The target is the uncharacterized protein AF_1724 from Archaeoglobus fulgidus.

Target sequence: MEEKFRNCILGLAVGDALGMPVEGLSIENIRQLYGEVRDFLPSPYGDLNAGEWTDDTEQMVVLAESILETVYFDPENFAERLKRWFLETNSRRIGPSSTKAISNLMRGVHWTRAGVFSDTCGAAMRVAPIGLVYHFSLNLVERYAEISARVTHTGTAAIGGAVAVAVAIACNVLDFSDEEMLEEVLRRVEAYDNLLAEKIRYANEISDRDVEYAVEKLGNSISSLDVVPMAFYSYFAGKDFEESLIKAVNAGGDADSIAAICGAIKGAKGFAIPERWLEGLKDREFLEELATKLYELHMRIVKLT

Starting nanobody, numbered sequentially along the chain: QVQLQESGGGLVQAGGSLRLSCAASGFTFSEDAMGWYRQAPGKEREFVAAITSGGDTYYADSVKGRFTISRDNAKNTVYLQMNSLKPEDTAVYYCAAMYTEGYRYTEYWGQGTQVTVSS

Predicted complex (target, then binder):
Amino acid sequence: MEEKFRNCILGLAVGDALGMPVEGLSIENIRQLYGEVRDFLPSPYGDLNAGEWTDDTEQMVVLAESILETVYFDPENFAERLKRWFLETNSRRIGPSSTKAISNLMRGVHWTRAGVFSDTCGAAMRVAPIGLVYHFSLNLVERYAEISARVTHTGTAAIGGAVAVAVAIACNVLDFSDEEMLEEVLRRVEAYDNLLAEKIRYANEISDRDVEYAVEKLGNSISSLDVVPMAFYSYFAGKDFEESLIKAVNAGGDADSIAAICGAIKGAKGFAIPERWLEGLKDREFLEELATKLYELHMRIVKLT
Amino acid sequence: QVQLQESGGGLVQAGGSLRLSCAASGFTFSEDAMGWYRQAPGKEREFVAAITSGGDTYYADSVKGRFTISRDNAKNTVYLQMNSLKPEDTAVYYCAAMYTEGYRYTEYWGQGTQVTVSS
């Protein structure tokens, strides 16, 4: 169990760092510049070094630290920590919907009203700690994932995307088969957004097709309607962690979020992360310690109930 | 366009005080958060203090209890009162506005004012 927590957190960060250099590029642009991305690269914009991650991992850490403090998910605590993170971060890669929602919080808007009507993937990309800590109850995982998304996003695909990712992680920690996990994800997501549920189902159906076909059918924009299905496609299409992450990164578009989510879901299943990626990852020891703290919190909660 | 002008920097002895000011124009000052950041030579810019439009204040742990941020909406000015200054407070101090228009977020920075704390 603890290894699954570790690989989920590290897998998210590895995916983020792998996708970071190619964010916004098409598949064709990636082929022309790099051929196939298989390892960490520095940002072409000079803002980040190889193995450094972005707001995806940073916001996941914010959510993790919030629940480590409060034990149960507290949206007021999470909103307060997002404001502090936004003020203190040096990241220039914060998504537009998250930026607007946090700006509303900073203007004194209560968290129940600060979220923006948007389907961007910012809620799904950070939700992994909820799926890990509360995996003992899929209903609680769903509830907390929904509420955590609403702090910044009110779009149905954004909320459904956060639920999909959190539930998939929880199912994988519980050793569900891919079929059982997908069934649980689809049943819950369709209550939020039917199109998202259909695209996730289709991601599984086309898992034998190449990445170019998948991007054509599912998309690679910053929308949860694209990112979440592409992350599920990459999860199903790869035989191991490495194959899944290479497919996710080389999808282009919002590649860091596609790969971060894929890496989280794949890591939660217990797939081993290539050591070369762990050796190059920024703040590996911090992330490992974070995963251990989340595991210890989970164990403390289940002993009390 | 957003314009920010910092003033009040200078040389001060350890334990002394300075008050920084930032005059702002080109946006609705009373509706946006304002902040102070600093950058020492060879280091990354770091957060110092922020004040929201609602008047809530935030401080870096390194300055909490010593620095006070405030705003005067009538003068479109944000202040940083710095007390009990230490040599490690030596940096260029930047005023920042956290301006939003629709979904677009933009940070605007002043030119900075040097604060030097001698031991």

Every structure and binding effect here comes from computation rather than measurement.

Round 1. Is predicted binding diminished by mutating the nanobody's E to Y at position 31, A to S at position 33 and Y to L at position 103?

Result: Yes, probably. Positions 31 and 33 sit in the CDR1 loop, and 103 in CDR3. Neither version can be placed reliably on the target, so contacts offer no explanation. The starting design remains the reference, the design to beat.

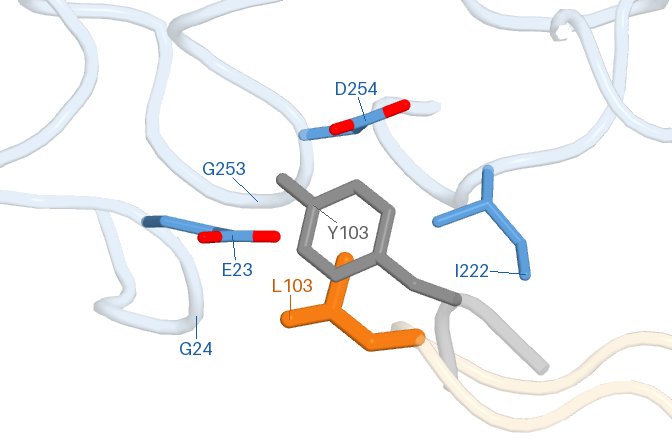
Y to L at position 103, with the old binder overlaid on the new pose, the old side chain gray, the new one orange, and target E23, G24, I222, G253 and D254 blue. Dashes in these pictures mark polar contacts in a single prediction; the text counts only contacts that most of the models share.

Round 2. Do A to F at position 50, S to E at position 53 and G to Y at position 102 reduce affinity?

Result: Yes, predicted affinity probably decreases. With these mutations in CDR2 and CDR3, the binding position is still too uncertain to say why. The reference stays.

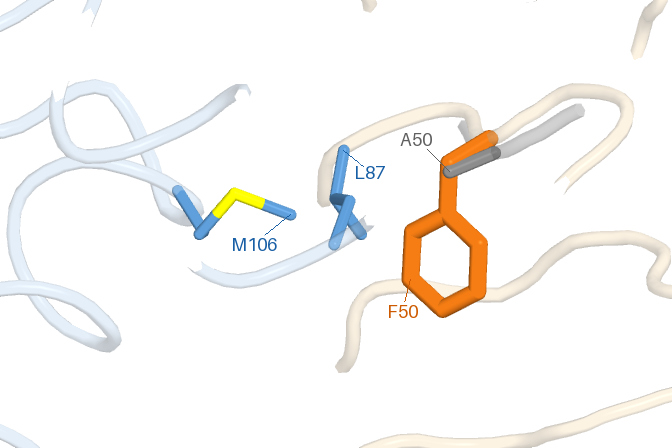
A to F at position 50, with target L87 and M106.

Round 3. True or false: with F to S at position 27, S to E at position 30 and E to I at position 31, the nanobody binds less tightly than the reference?

Result: False; it is predicted to bind far more tightly, and becomes the reference. A well-defined pose emerges, in which CDR1's E30 rests against target R107 and hydrogen-bonds to it through its own backbone. Binder S27 and I31 make no lasting contact. Shifting the negative charge from 31 to 30 may suit the positive arginine, but no single mutation can take the credit.

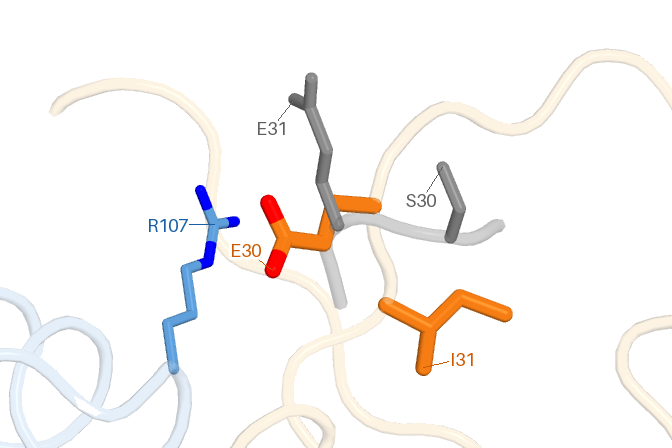
S to E at position 30 and E to I at position 31, with target R107.

Round 4. What verdict would you give E to W at position 107 of the binder?

Result: Unfavorable; predicted binding goes down, and the mutation is dropped. In CDR3, E107 forms a salt bridge with target R92. Tryptophan gives that up and only grazes target F86, L87, N90 and S91. Binder M98 also shifts from target L87 to F86 and M106, while binder D32 loses packing against target S103 and M106. Bulk seems a poor substitute for a matched charge here.

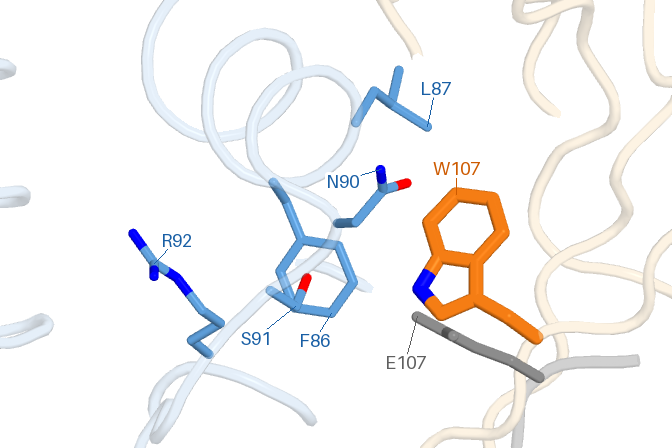
E to W at position 107, with target F86, L87, N90, S91 and R92.

Round 5. How would you classify binding after I to S at position 31: increased, decreased or unchanged?

Result: Essentially unchanged in the prediction, so the reference stays. Isoleucine has no stable partner, and the small, polar serine merely brushes target R107. Elsewhere, binder Y58 and Y59 lose their hydrogen bonds to target K83 and R84, respectively, without evident cost. Position 31 apparently does not need a hydrophobic side chain.

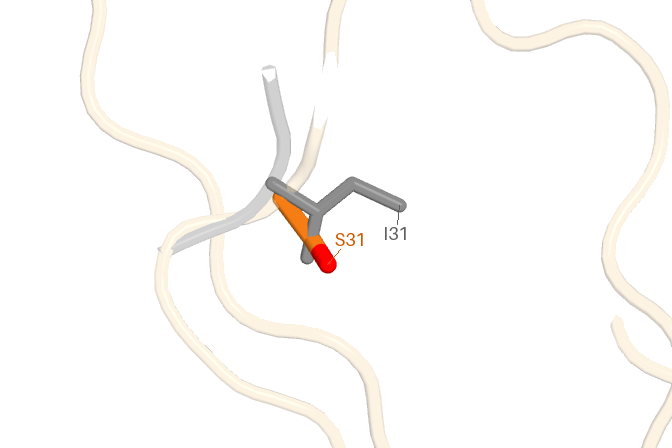
I to S at position 31, with no target residue near enough to show.

Round 6. Is binding diminished by E to D at position 30 together with I to S at position 31?

Result: No, modelled binding is about the same, and neither mutation is kept. Aspartate preserves the charge on a shorter arm, but position 30 loses its hold on target R107, as do binder D32 and T100. Binder S31 finds no regular partner. Those particular links to the arginine therefore look dispensable.

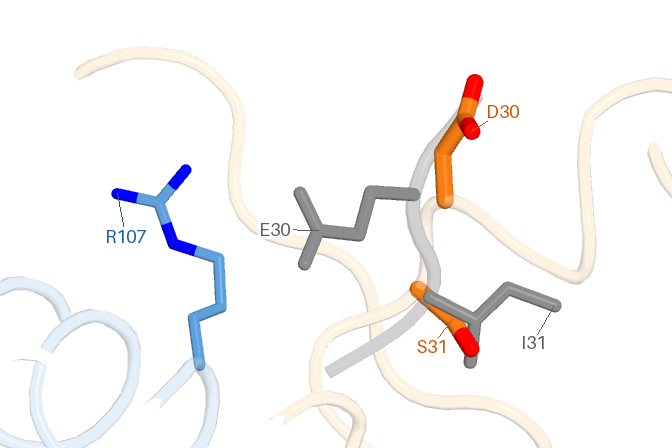
E to D at position 30 and I to S at position 31, with target R107.

Round 7. Do S to Y at position 27 and F to S at position 29 reduce affinity?

Result: No, predicted affinity seems steady, and the reference stands. CDR1 gains an aromatic ring and loses another, at positions that engage the target neither before nor after. Binder Y59 and D61 let go of target R84, perhaps offset by a new hydrogen bond from binder E44 to target N90.

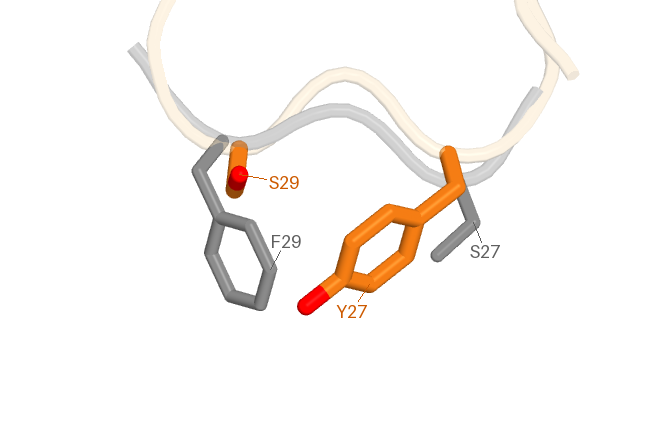
S to Y at position 27 and F to S at position 29, with no target residue in range.

Round 8. True or false: R to T at position 104 makes the nanobody bind less tightly than the reference?

Result: False; it is predicted to bind slightly more tightly, and becomes the reference. Neither side chain at this CDR3 position holds onto the target, so contacts do not explain the gain. Shedding a positive charge might help near a target patch rich in lysine and arginine.

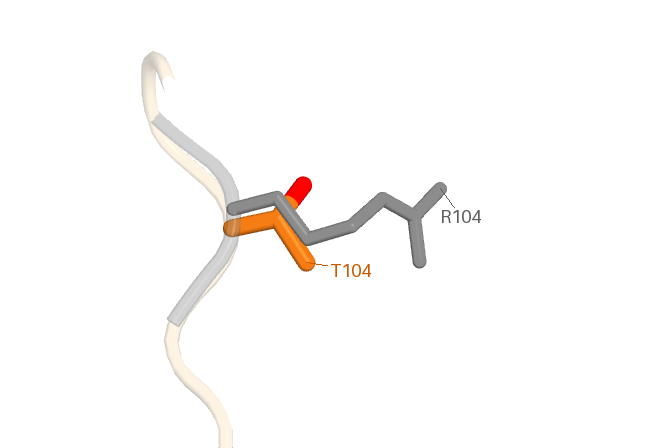
R to T at position 104, with no target residue close enough to draw.

Round 9. What is your verdict on combining S to Y at position 27, T to I at position 28, F to D at position 29, E to D at position 30 and I to S at position 31?

Result: Favorable; computed binding goes up slightly, and the whole set enters the reference. Binder D30 keeps the backbone hydrogen bond to target R107, which binder S31 now skims, while positions 27 to 29 remain unengaged. Binder E44 gains a hydrogen bond to target N90, and binder T100 loses its backbone bond to target R107. The added negative charge may help, but the mutations' separate contributions are unresolved.

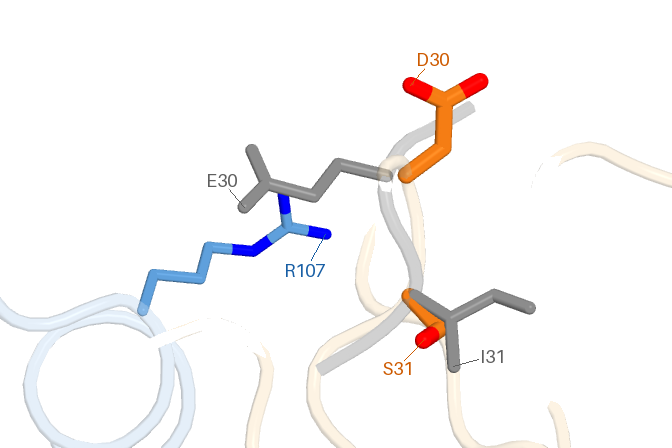
E to D at position 30 and I to S at position 31, shown with target R107.

Round 10. Is binding increased, decreased or unchanged by D to S at position 29, G to A at position 35 and Y to F at position 105?

Result: Roughly unchanged, as modelled; the reference stays. In CDR3, F105 lies against target F86 and T99 as tyrosine does, and also reaches target R92. This suggests that the ring can do the packing without its hydroxyl. Binder positions 29 and 35 have no persistent contact in either version.

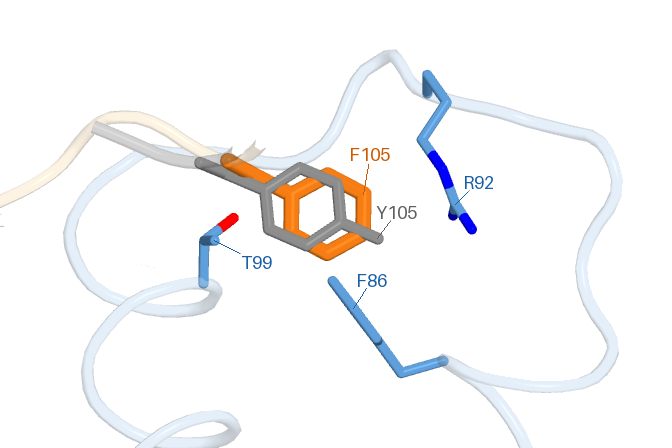
Y to F at position 105, with target F86, R92 and T99.

Round 11. Is binding diminished by Y to F at position 27 plus D to S at position 29?

Result: No, it is expected to stay about level, and the reference is retained. Both CDR1 positions remain out of steady contact, though binder Y103 slips off target S97. The charge on binder D29 seems unnecessary, which cautions against crediting it for round 9.

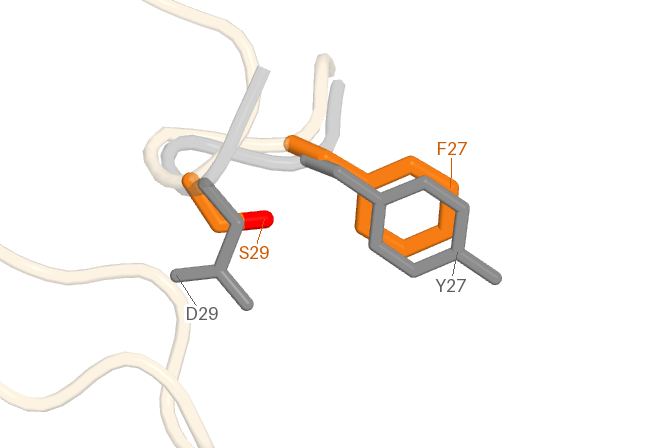
Y to F at position 27 and D to S at position 29, with no target residue nearby.

Round 12. Do D to S at position 29, G to A at position 35 and M to I at position 98 reduce affinity?

Result: Yes, predicted affinity decreases, so the set is discarded. CDR3's M98 nestles against target L87, whereas isoleucine hardly reaches target F86 and L87. Binder Y59 and D61 also lose their links to target R84. The other two mutations make no stable contact and are tolerated in round 10, leaving position 98 the likely cause. Flexible methionine may reach where a shorter, branched side chain cannot.

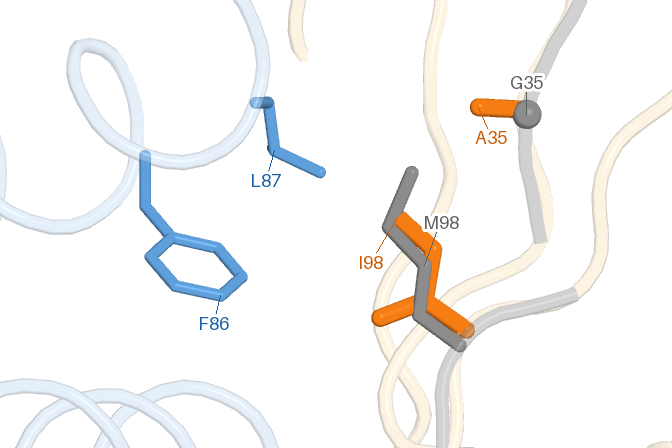
M to I at position 98 and G to A at position 35, with target F86 and L87.

Round 13. True or false: D to Y at position 56 with Y to D at position 58 loosens binding relative to the reference?

Result: True; predicted binding is far weaker, and the reference stays. In CDR2, D56 forms a salt bridge with target K83, despite sitting near the like-charged target E80. Binder Y58 hydrogen-bonds to both and lies along target E80, K83, R84 and L87. After the swap, no reliable pose remains. The acid and the ring appear to need their own places, though either mutation could drive the loss.

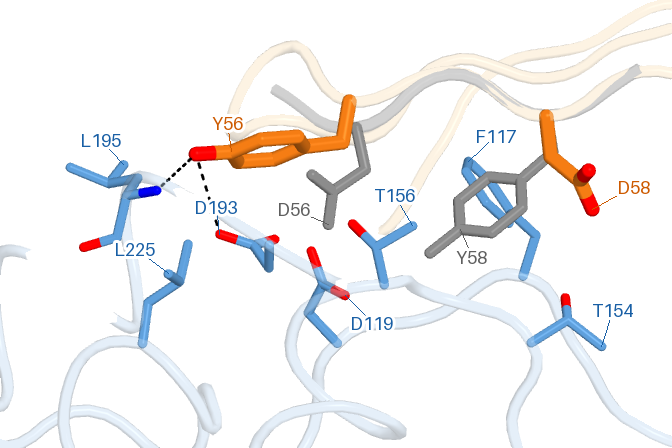
D to Y at position 56 and Y to D at position 58, with the old binder overlaid on the new pose beside target residues including F117, D119, T154 and D193.

Round 14. What verdict would you give D to S at position 29 with T to E at position 104?

Result: Neutral; predicted binding is about flat, and neither mutation is adopted. Neither position grips the target before or after, although binder Y58 loses its packing against target E80. The negative charge simply moves from CDR1 to CDR3, which may be why little changes.

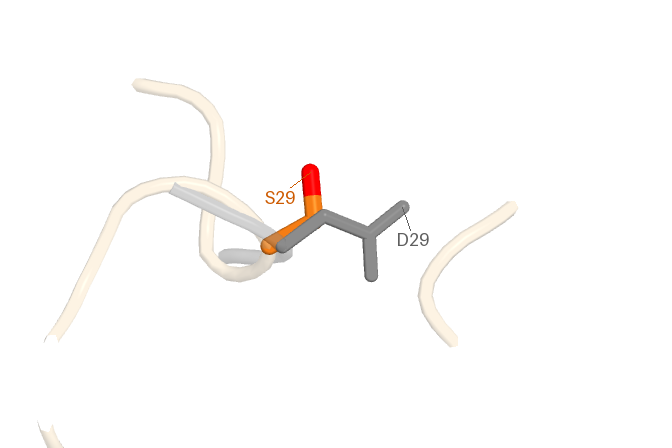
D to S at position 29, with no target residue within drawing range.

The best design overall comes from round 9 and is predicted to bind far better than the start, in a well-defined pose. Its accumulated mutations give it Y27, I28, D29, D30, S31 and T104.

Final sequence: QVQLQESGGGLVQAGGSLRLSCAASGYIDDSDAMGWYRQAPGKEREFVAAITSGGDTYYADSVKGRFTISRDNAKNTVYLQMNSLKPEDTAVYYCAAMYTEGYTYTEYWGQGTQVTVSS

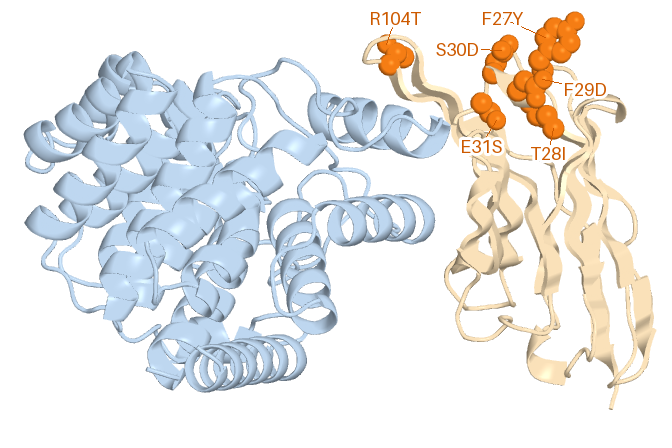
The final complex, with the target pale blue, the binder pale orange and side chains that differ from the start as orange spheres.

What does this target want? The predictions favor acids facing its positive residues: binder D32 with target R107, D56 with target K83, D61 with target R84 and E107 with target R92. Around target L87, they favor the binder's aromatic Y58 and flexible, hydrophobic M98, supported by F47 and A50. The binder's CDR3 rings add packing, with Y103 against target P96, S97 and K100, and either tyrosine or phenylalanine at 105 against target F86 and T99.

The largest predicted gain comes from changing binder positions 27, 30 and 31 together. That stretch then tolerates considerable variety, though every improved design has an acid at 30. At binder position 104, threonine is slightly preferred to arginine. The changes to avoid in the binder are trading E107 for tryptophan, putting isoleucine at 98 and, above all, swapping the acid and the ring at 56 and 58.